# Nanobody design against a DUF1330 domain-containing protein

The target, a DUF1330 domain-containing protein from the PVC group: MGGIDIAQYRGDNFKGLGYPPLKTWEDKRGGEALAAYILVRVELTDPEQYKKYTQETPAVIAQYGGKFIVRGGPIENMEGPEETARIVILEFPTMDDAKRFYHSEEYQRVRLLREGAAQVQLFAIDGYKG

The starting nanobody, numbered sequentially rather than by an antibody scheme: QVQLQESGGGLVQAGGSLRLTCALSERDFDVDYLGWFRQPPGKEREFVASLYQDNGYTHYTDSVKGRFTISRDNAENTLYLQMNSLKTEDTAVYYCAAGLSWLRFIGGKPDYWGQGTQVTVSS

Predicted structure:
Amino acid sequence: MGGIDIAQYRGDNFKGLGYPPLKTWEDKRGGEALAAYILVRVELTDPEQYKKYTQETPAVIAQYGGKFIVRGGPIENMEGPEETARIVILEFPTMDDAKRFYHSEEYQRVRLLREGAAQVQLFAIDGYKG
Amino acid sequence: QVQLQESGGGLVQAGGSLRLTCALSERDFDVDYLGWFRQPPGKEREFVASLYQDNGYTHYTDSVKGRFTISRDNAENTLYLQMNSLKTEDTAVYYCAAGLSWLRFIGGKPDYWGQGTQVTVSS
């Protein structure tokens, strides 16, 4: 079973067991490719309906290379107005990945599950290179 | 749907111990908080303890810190509240609860409630 990895291709541009897919981690528009983040503030109005949405999102997020780095975790308010929303932060390999996720047919279908169930602010932001 | 069923309440002497159990009807990745509330006689329901399912972070109301412990058995899909050094002031109906929002949860507005179990602490 695990004895063959089909790594005999070279110079070939196709498939079955061809070259790795084109990778987008190094989109060069404006400089180095950077991780990007989708930040979401959620004010729930129908938690039971919203739960149906949250059950479906992990698969679509992963399909586009994303991962949760914050998913509704406990909040310690330090300064300013109290943050009352459920906070989600997703990390994607690039801004283009984040955009493809959001605009994908898969996500847009899942997104309909949360219509009427929450007030949502959602935006993508570039990571910091430092 | 998430359904919560408490058990383990009863009559106990002050200074004693009691363990409450909450059976969950299904595992739910979208429910981030589990916890316990209580309603003392003649008072409104109040927060007791919470658990954030992803990493086990716990939070307790001040009056129970050091005496109560919240925990979960993932294999049995069961939430516990271990109550030690009980006081007559701990007399209340105890409710298991679940929710998605931290501040709604600790502010007394979880998304799901159990039916409650009576705990009576006698002097």

All structures and binding effects described here are computed predictions, not measurements.

## 1. Histidine in place of Tyr33

With histidine in place of Tyr33 in CDR1, the binder ends up with better predicted binding. Tyrosine hydrogen-bonds to the backbone of target Gly72 and Gly73 and rests against Pro74. Histidine keeps the bond to Gly72 and lies against Gly73 and Pro74, so a smaller polar ring may fit this loop more comfortably. Elsewhere, binder Asp30 gains a salt bridge to target Lys51, and binder Leu100 packs against target Arg86. This candidate becomes the parent, the design that receives the next mutation.

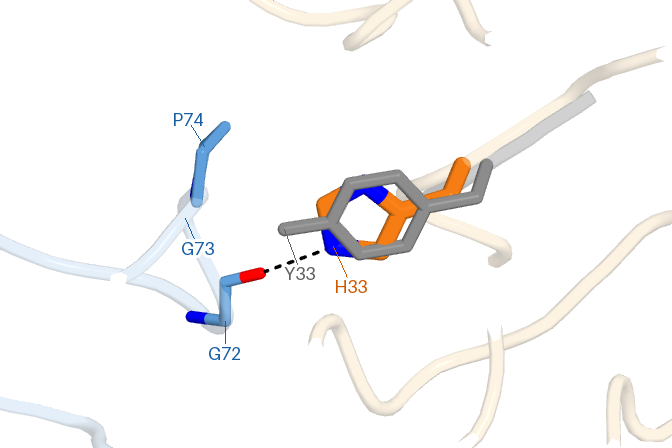
Histidine (orange) in place of Tyr33 (gray), beside target Gly72, Gly73 and Pro74 (blue). Each close-up shows one of several predicted models, with close polar atoms joined by dashes; a bond that most other predictions lack is treated as absent in the text.

## 2. Tyrosine in place of Trp102

Should the binder carry tyrosine in place of Trp102 in CDR3, its affinity is predicted to rise. Both rings lie against target Pro74 and Ile75, but only tryptophan hydrogen-bonds to the Ile75 backbone. Binder Asp30 also loses its salt bridge to target Lys51 and a hydrogen bond to Gln55. These losses do not explain a gain, though the smaller ring may sit better. The mutation is carried forward.

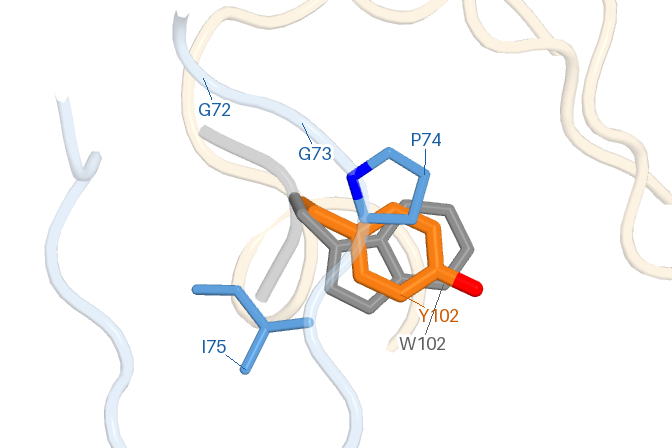
Tyrosine in place of Trp102, with target Gly72, Gly73, Pro74 and Ile75.

## 3. Phenylalanine in place of Tyr102

The variant with phenylalanine in place of Tyr102 shows poorer predicted binding. The ring still meets target Pro74 and Ile75, while binder Asp30 loses a hydrogen bond to target Thr54. Only a hydroxyl has been removed, which suggests that it matters despite having no evident bonding partner on the target. The parent stands.

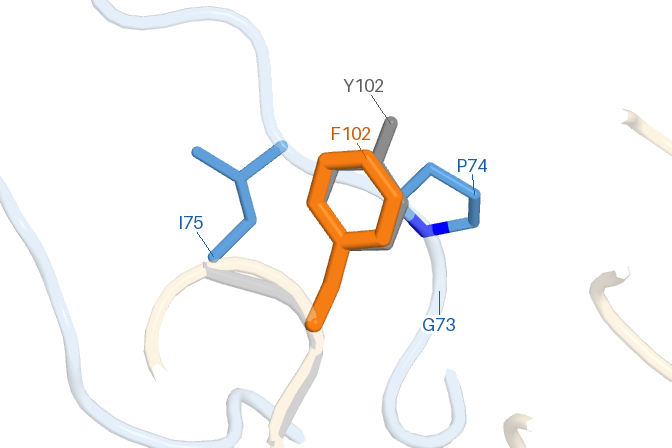
Phenylalanine in place of Tyr102, with target Gly73, Pro74 and Ile75.

## 4. Asparagine in place of Tyr102

As for asparagine in place of Tyr102, the binder ends up binding worse in the model. The short amide touches target Pro74 and trades packing on Ile75 for a hydrogen bond to its backbone. Binder Arg104 gains a salt bridge to target Glu76, but binder Val2, Asp30 and Leu100 lose their contacts with target Lys51, Thr54 and Arg86, respectively. The new polar links apparently cannot replace the ring, and Tyr102 stays.

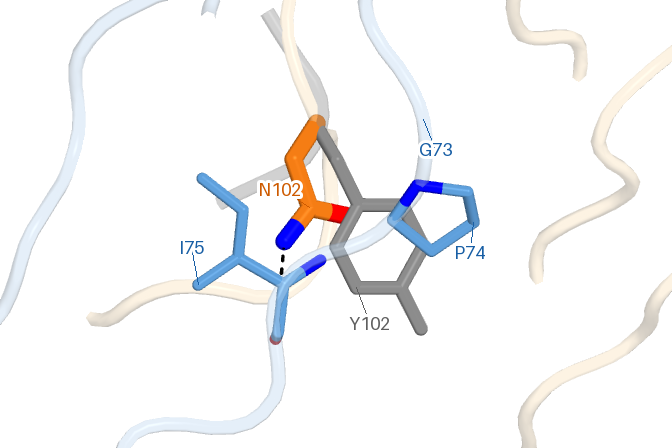
Asparagine in place of Tyr102, with target Gly73, Pro74 and Ile75.

## 5. Lysine in place of Tyr52

Should lysine take the place of Tyr52 in CDR2, predicted affinity falls sharply. Tyrosine hydrogen-bonds to the backbone of target Arg71 and covers Gly72, Gly73 and Pro74. With lysine, the binder cannot be placed reliably on the target. Glycines leave the backbone exposed to a flat ring, and a flexible, charged chain is probably a poor substitute. The parent is kept.

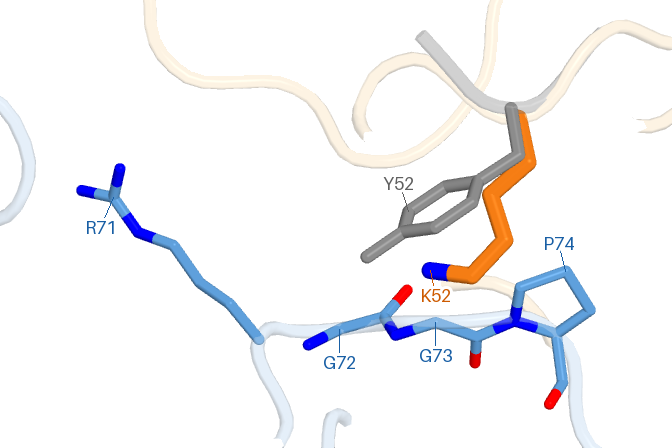
Lysine in place of Tyr52, with the variant laid onto the parent's pose beside target Arg71, Gly72, Gly73 and Pro74.

## 6. Glutamine in place of Asp111

The candidate with glutamine in place of Asp111 in CDR3 shows weaker computed binding. Both side chains rest against target Pro47, so the contacts do not account for the difference. Aspartate's charge or short length may help to hold CDR3 in shape. Asp111 is retained.

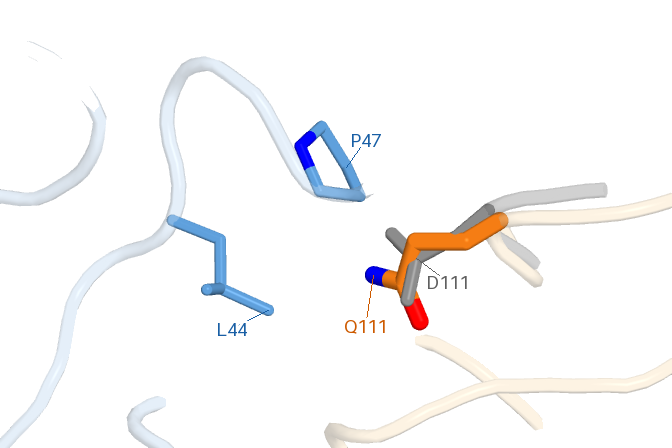
Glutamine in place of Asp111, with target Leu44 and Pro47.

## 7. Leucine in place of Asp28

With leucine in place of Asp28 in CDR1, the binder is predicted to bind about as well as before. Aspartate hydrogen-bonds to target Gln55 through its own backbone, whereas leucine makes no lasting contact. Binder Val31 comes to rest on target Lys51, while hydrogen bonds from binder Asp30 to target Thr54 and from binder Tyr112 to target Glu48 disappear. This edge of the interface seems able to rearrange at little cost. The parent is unchanged.

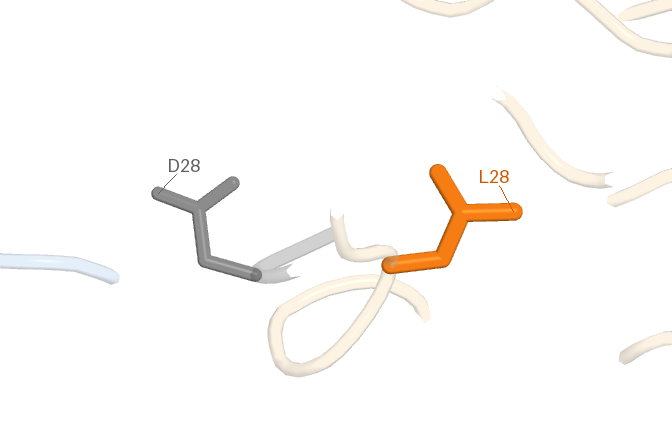
Leucine in place of Asp28, with the old binder laid onto the new pose and no target residue near enough to draw.

## 8. Glutamine in place of Glu26

Should the binder carry glutamine in place of Glu26 in CDR1, its affinity is expected to hold steady. Although Glu26 forms a salt bridge with target Lys51 in the starting design, it has no persistent contact in this parent, and neither does glutamine. That may be why the charge is dispensable here. Binder Asp30 loses its hydrogen bond to target Thr54 without evident penalty. The mutation is not adopted.

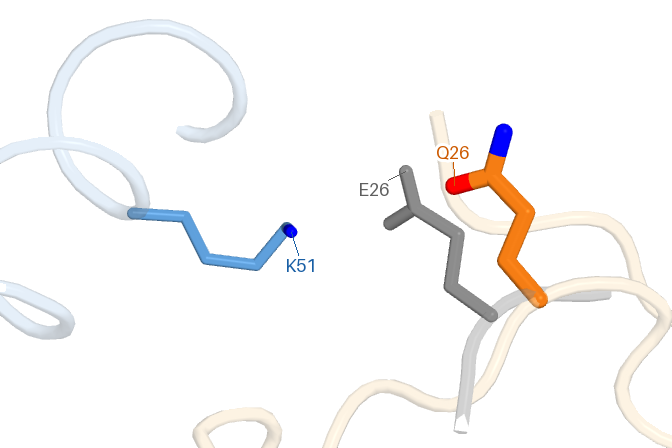
Glutamine in place of Glu26, with target Lys51.

## 9. Lysine in place of Tyr102

The variant with lysine in place of Tyr102 shows far poorer predicted binding. Where tyrosine covers target Pro74 and Ile75, lysine leaves the complex without a dependable pose, so its contacts cannot be read. A charged tip and no ring probably suit this largely nonpolar patch badly. The parent remains.

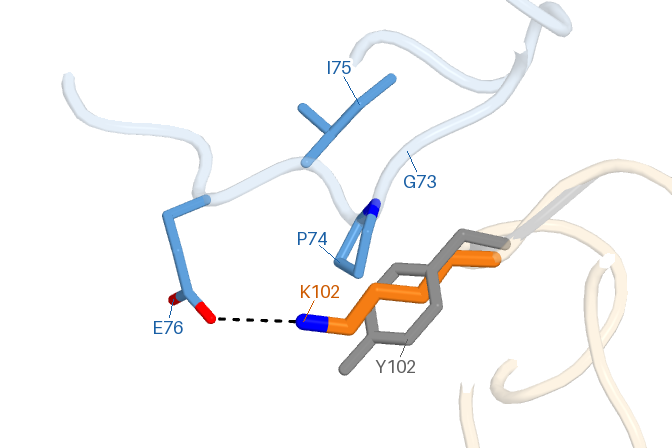
Lysine in place of Tyr102, with target Gly73, Pro74, Ile75 and Glu76.

## 10. Asparagine in place of Tyr52

As for asparagine in place of Tyr52, the binder ends up with much worse modelled binding, and its position on the target is uncertain. Asparagine can form hydrogen bonds, but is probably too short to reach the backbone of target Arg71 while covering Gly72 through Pro74. Since both a neutral and a charged replacement fare badly, loss of tyrosine's ring and reach is the likelier common cause. Tyr52 is kept.

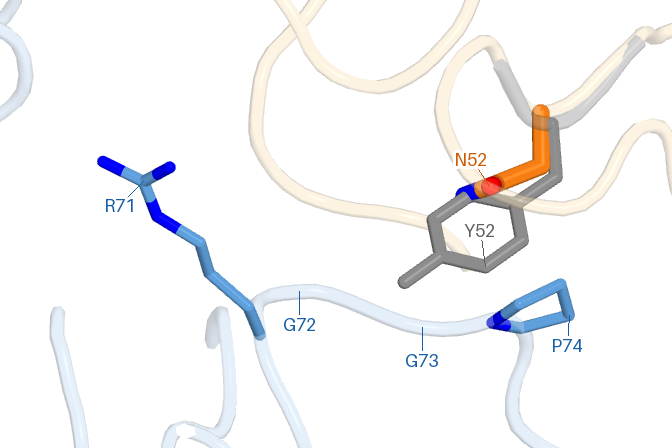
Asparagine in place of Tyr52, with target Arg71, Gly72, Gly73 and Pro74.

## 11. Tyrosine in place of Leu100

Should the binder carry tyrosine in place of Leu100 in CDR3, its predicted affinity rises substantially. Leucine packs against the target's strand residues Leu44 and Arg86, and its backbone hydrogen-bonds to Arg86. Tyrosine gives up that bond but keeps the packing and extends it to Tyr50 and Lys51 on the target's helix. The larger ring plausibly fills space between strands and helix.

Elsewhere, the backbone of binder Val2 bonds to target Glu48, and binder Asp32 meets target Gly72. Binder Glu26 also approaches the like-charged Glu48, which does not cancel the gain. This candidate is the new parent.

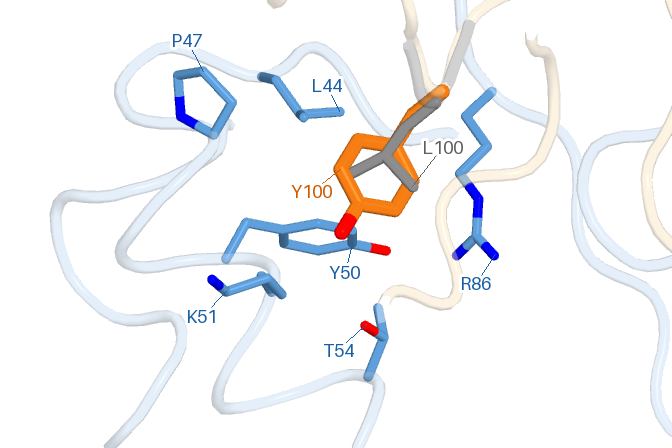
Tyrosine in place of Leu100, with target Leu44, Pro47, Tyr50, Lys51, Thr54 and Arg86.

## 12. Isoleucine in place of Tyr102

The candidate with isoleucine in place of Tyr102 shows much weaker predicted binding. Isoleucine touches target Pro74 and Ile75 just as tyrosine does, so the contacts alone give no explanation. A branched side chain may cover proline less well than a flat ring, and like phenylalanine it lacks the hydroxyl. The parent stays.

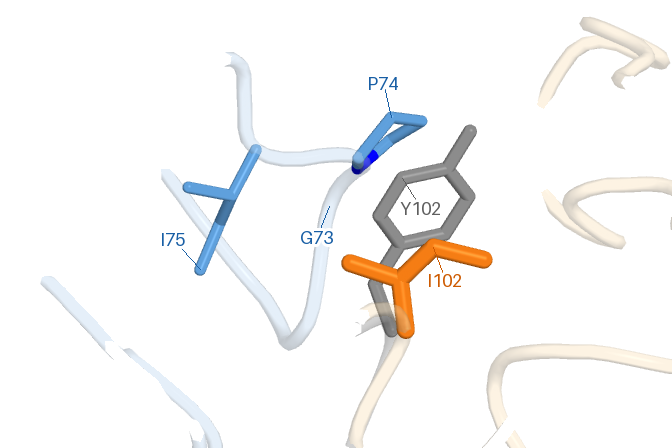
Isoleucine in place of Tyr102, with target Gly73, Pro74 and Ile75.

## 13. Asparagine in place of Tyr102, alongside Tyr100

With asparagine in place of Tyr102 in the current parent, the binder ends up binding far worse in the model. Asparagine again bonds to the backbone of target Ile75, but now packs on neither Pro74 nor Ile75. Binder Arg104 pairs with target Glu76, the binder's Tyr100 backbone bonds to target Arg86, and binder Phe105 meets target Thr84. Meanwhile, binder Val2 and Phe29 leave target Lys51, and binder Asp28 loses its bond to target Gln55. Added polar contacts again seem a poor exchange for packing, and the mutation is dropped.

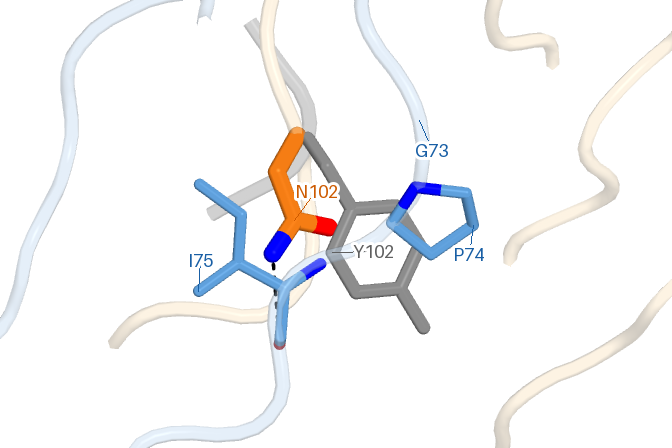
Asparagine in place of Tyr102, beside target Gly73, Pro74 and Ile75.

## 14. Valine in place of Asp111

Should valine take the place of Asp111, computed affinity drops steeply. Aspartate sits against target Pro47, which valine only grazes. Binder Asp28, Phe29 and Asp30 also lose contacts with the target's helix at Gln55, Lys51 and Thr54, respectively. These distant changes suggest that aspartate helps set how the binder meets the helix. The parent is retained.

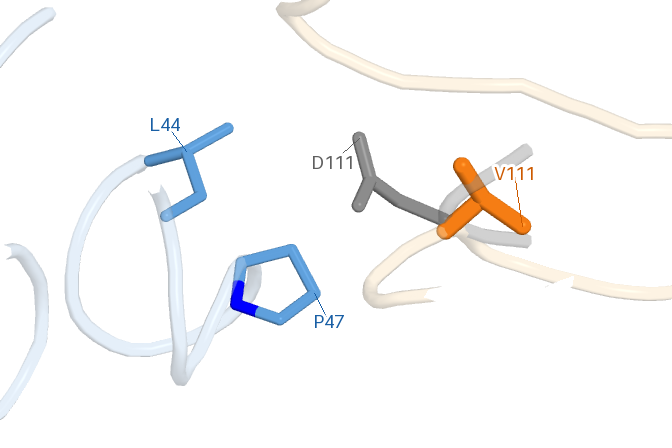
Valine in place of Asp111, with target Leu44 and Pro47.

## 15. Phenylalanine in place of Leu103

The variant with phenylalanine in place of Leu103 in CDR3 shows poorer modelled binding. Leucine nestles among target Ile75, Glu82, Glu83 and Thr84. Phenylalanine reaches Asn77 but loses Glu83. Binder Arg104 also leaves target Thr84, and binder Val2 loses its backbone bond to target Glu48. The rigid ring may be too bulky for this site, and Leu103 stays.

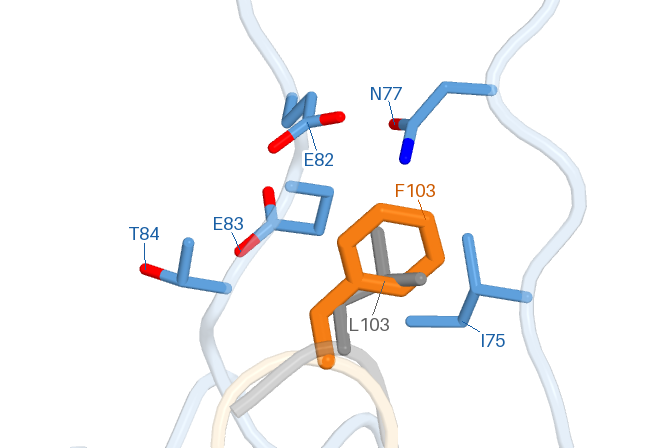
Phenylalanine in place of Leu103, with target Ile75, Asn77, Glu82, Glu83 and Thr84.

## 16. Arginine in place of Tyr100

As for arginine in place of Tyr100, the binder ends up with far weaker predicted binding. Arginine keeps the packing on target Leu44, Tyr50, Lys51 and Arg86, and adds a hydrogen bond to the Pro47 backbone. However, it puts a positive charge beside Lys51 and Arg86, which probably repel it. Binder Asp28 and Phe29 lose touch with target Gln55 and Lys51, respectively. Tyr100 is kept.

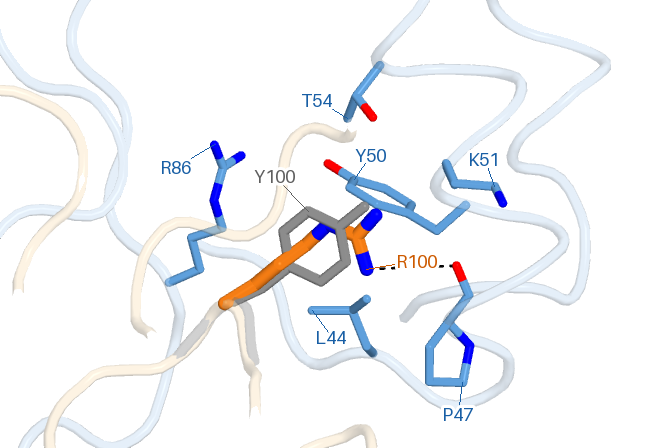
Arginine in place of Tyr100, with target Leu44, Pro47, Tyr50, Lys51, Thr54 and Arg86.

## 17. Glutamate in place of Asp28

Should the binder carry glutamate in place of Asp28, its affinity is predicted to stay about level. Both residues hydrogen-bond to target Gln55 through their own backbone. Together with the leucine result, this suggests that the side chain here matters little. The parent stands.

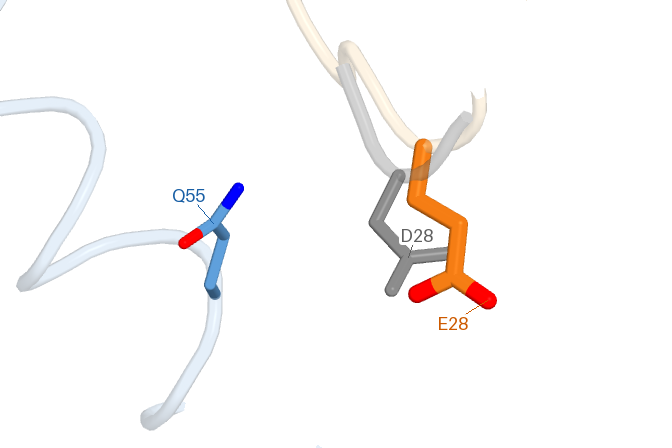
Glutamate in place of Asp28, with target Gln55.

## 18. Phenylalanine in place of Asp111

The candidate with phenylalanine in place of Asp111 shows much poorer predicted binding. The ring keeps the contact with target Pro47 and adds Leu44, and binder Asp32 packs against target Arg86. Yet binder Asp28, Phe29 and Asp30 lose the same helix contacts as with valine. All three replacements remove the carboxylate, which may matter more than extra nonpolar contact. The mutation is not carried forward.

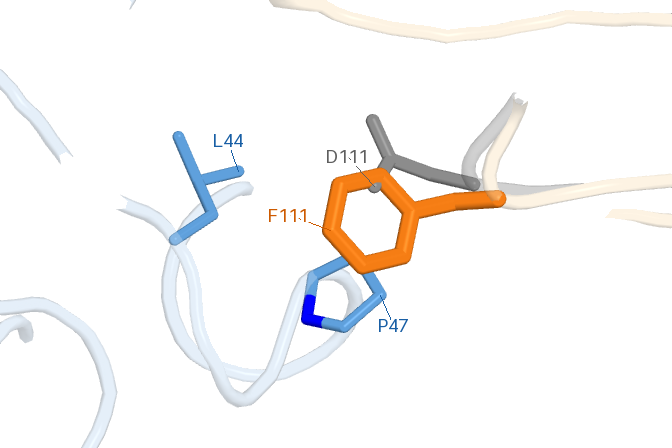
Phenylalanine in place of Asp111, with target Leu44 and Pro47.

## The final design and what the target favors

The best design is candidate 11, with histidine in place of Tyr33, tyrosine in place of Leu100 and tyrosine in place of Trp102. It is predicted to bind far better than the starting nanobody, with a confidently modelled interface.

Its sequence: QVQLQESGGGLVQAGGSLRLTCALSERDFDVDHLGWFRQPPGKEREFVASLYQDNGYTHYTDSVKGRFTISRDNAENTLYLQMNSLKTEDTAVYYCAAGYSYLRFIGGKPDYWGQGTQVTVSS

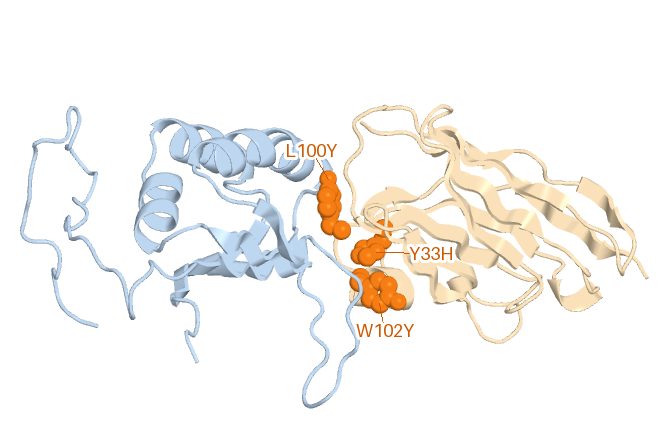
The final complex, with the target in pale blue, the binder in pale orange and the side chains that differ from the start as orange spheres.

The predictions favor rings with polar groups along the target's Arg71 to Ile75 stretch. Among the residues tried, that means histidine at binder position 33 and tyrosine at 52 and 102. They also favor tyrosine at binder position 100, spanning target Leu44, Tyr50, Lys51 and Arg86, the source of the largest predicted gain. Leucine is preferred to phenylalanine at 103, and aspartate to every replacement tried at 111.

Binder Asp30 and Asp32 form modelled salt bridges with target Arg71 and Arg86, respectively, but neither is tested by mutation. Position 28 tolerates both changes tried. Position 26 tolerates glutamine in an earlier parent, though Glu26 pairs with target Lys51 in the final model.

The predictions argue against positive charge at binder positions 52, 100 and 102, nonpolar residues at 111, and trading a well-placed ring for an extra hydrogen bond.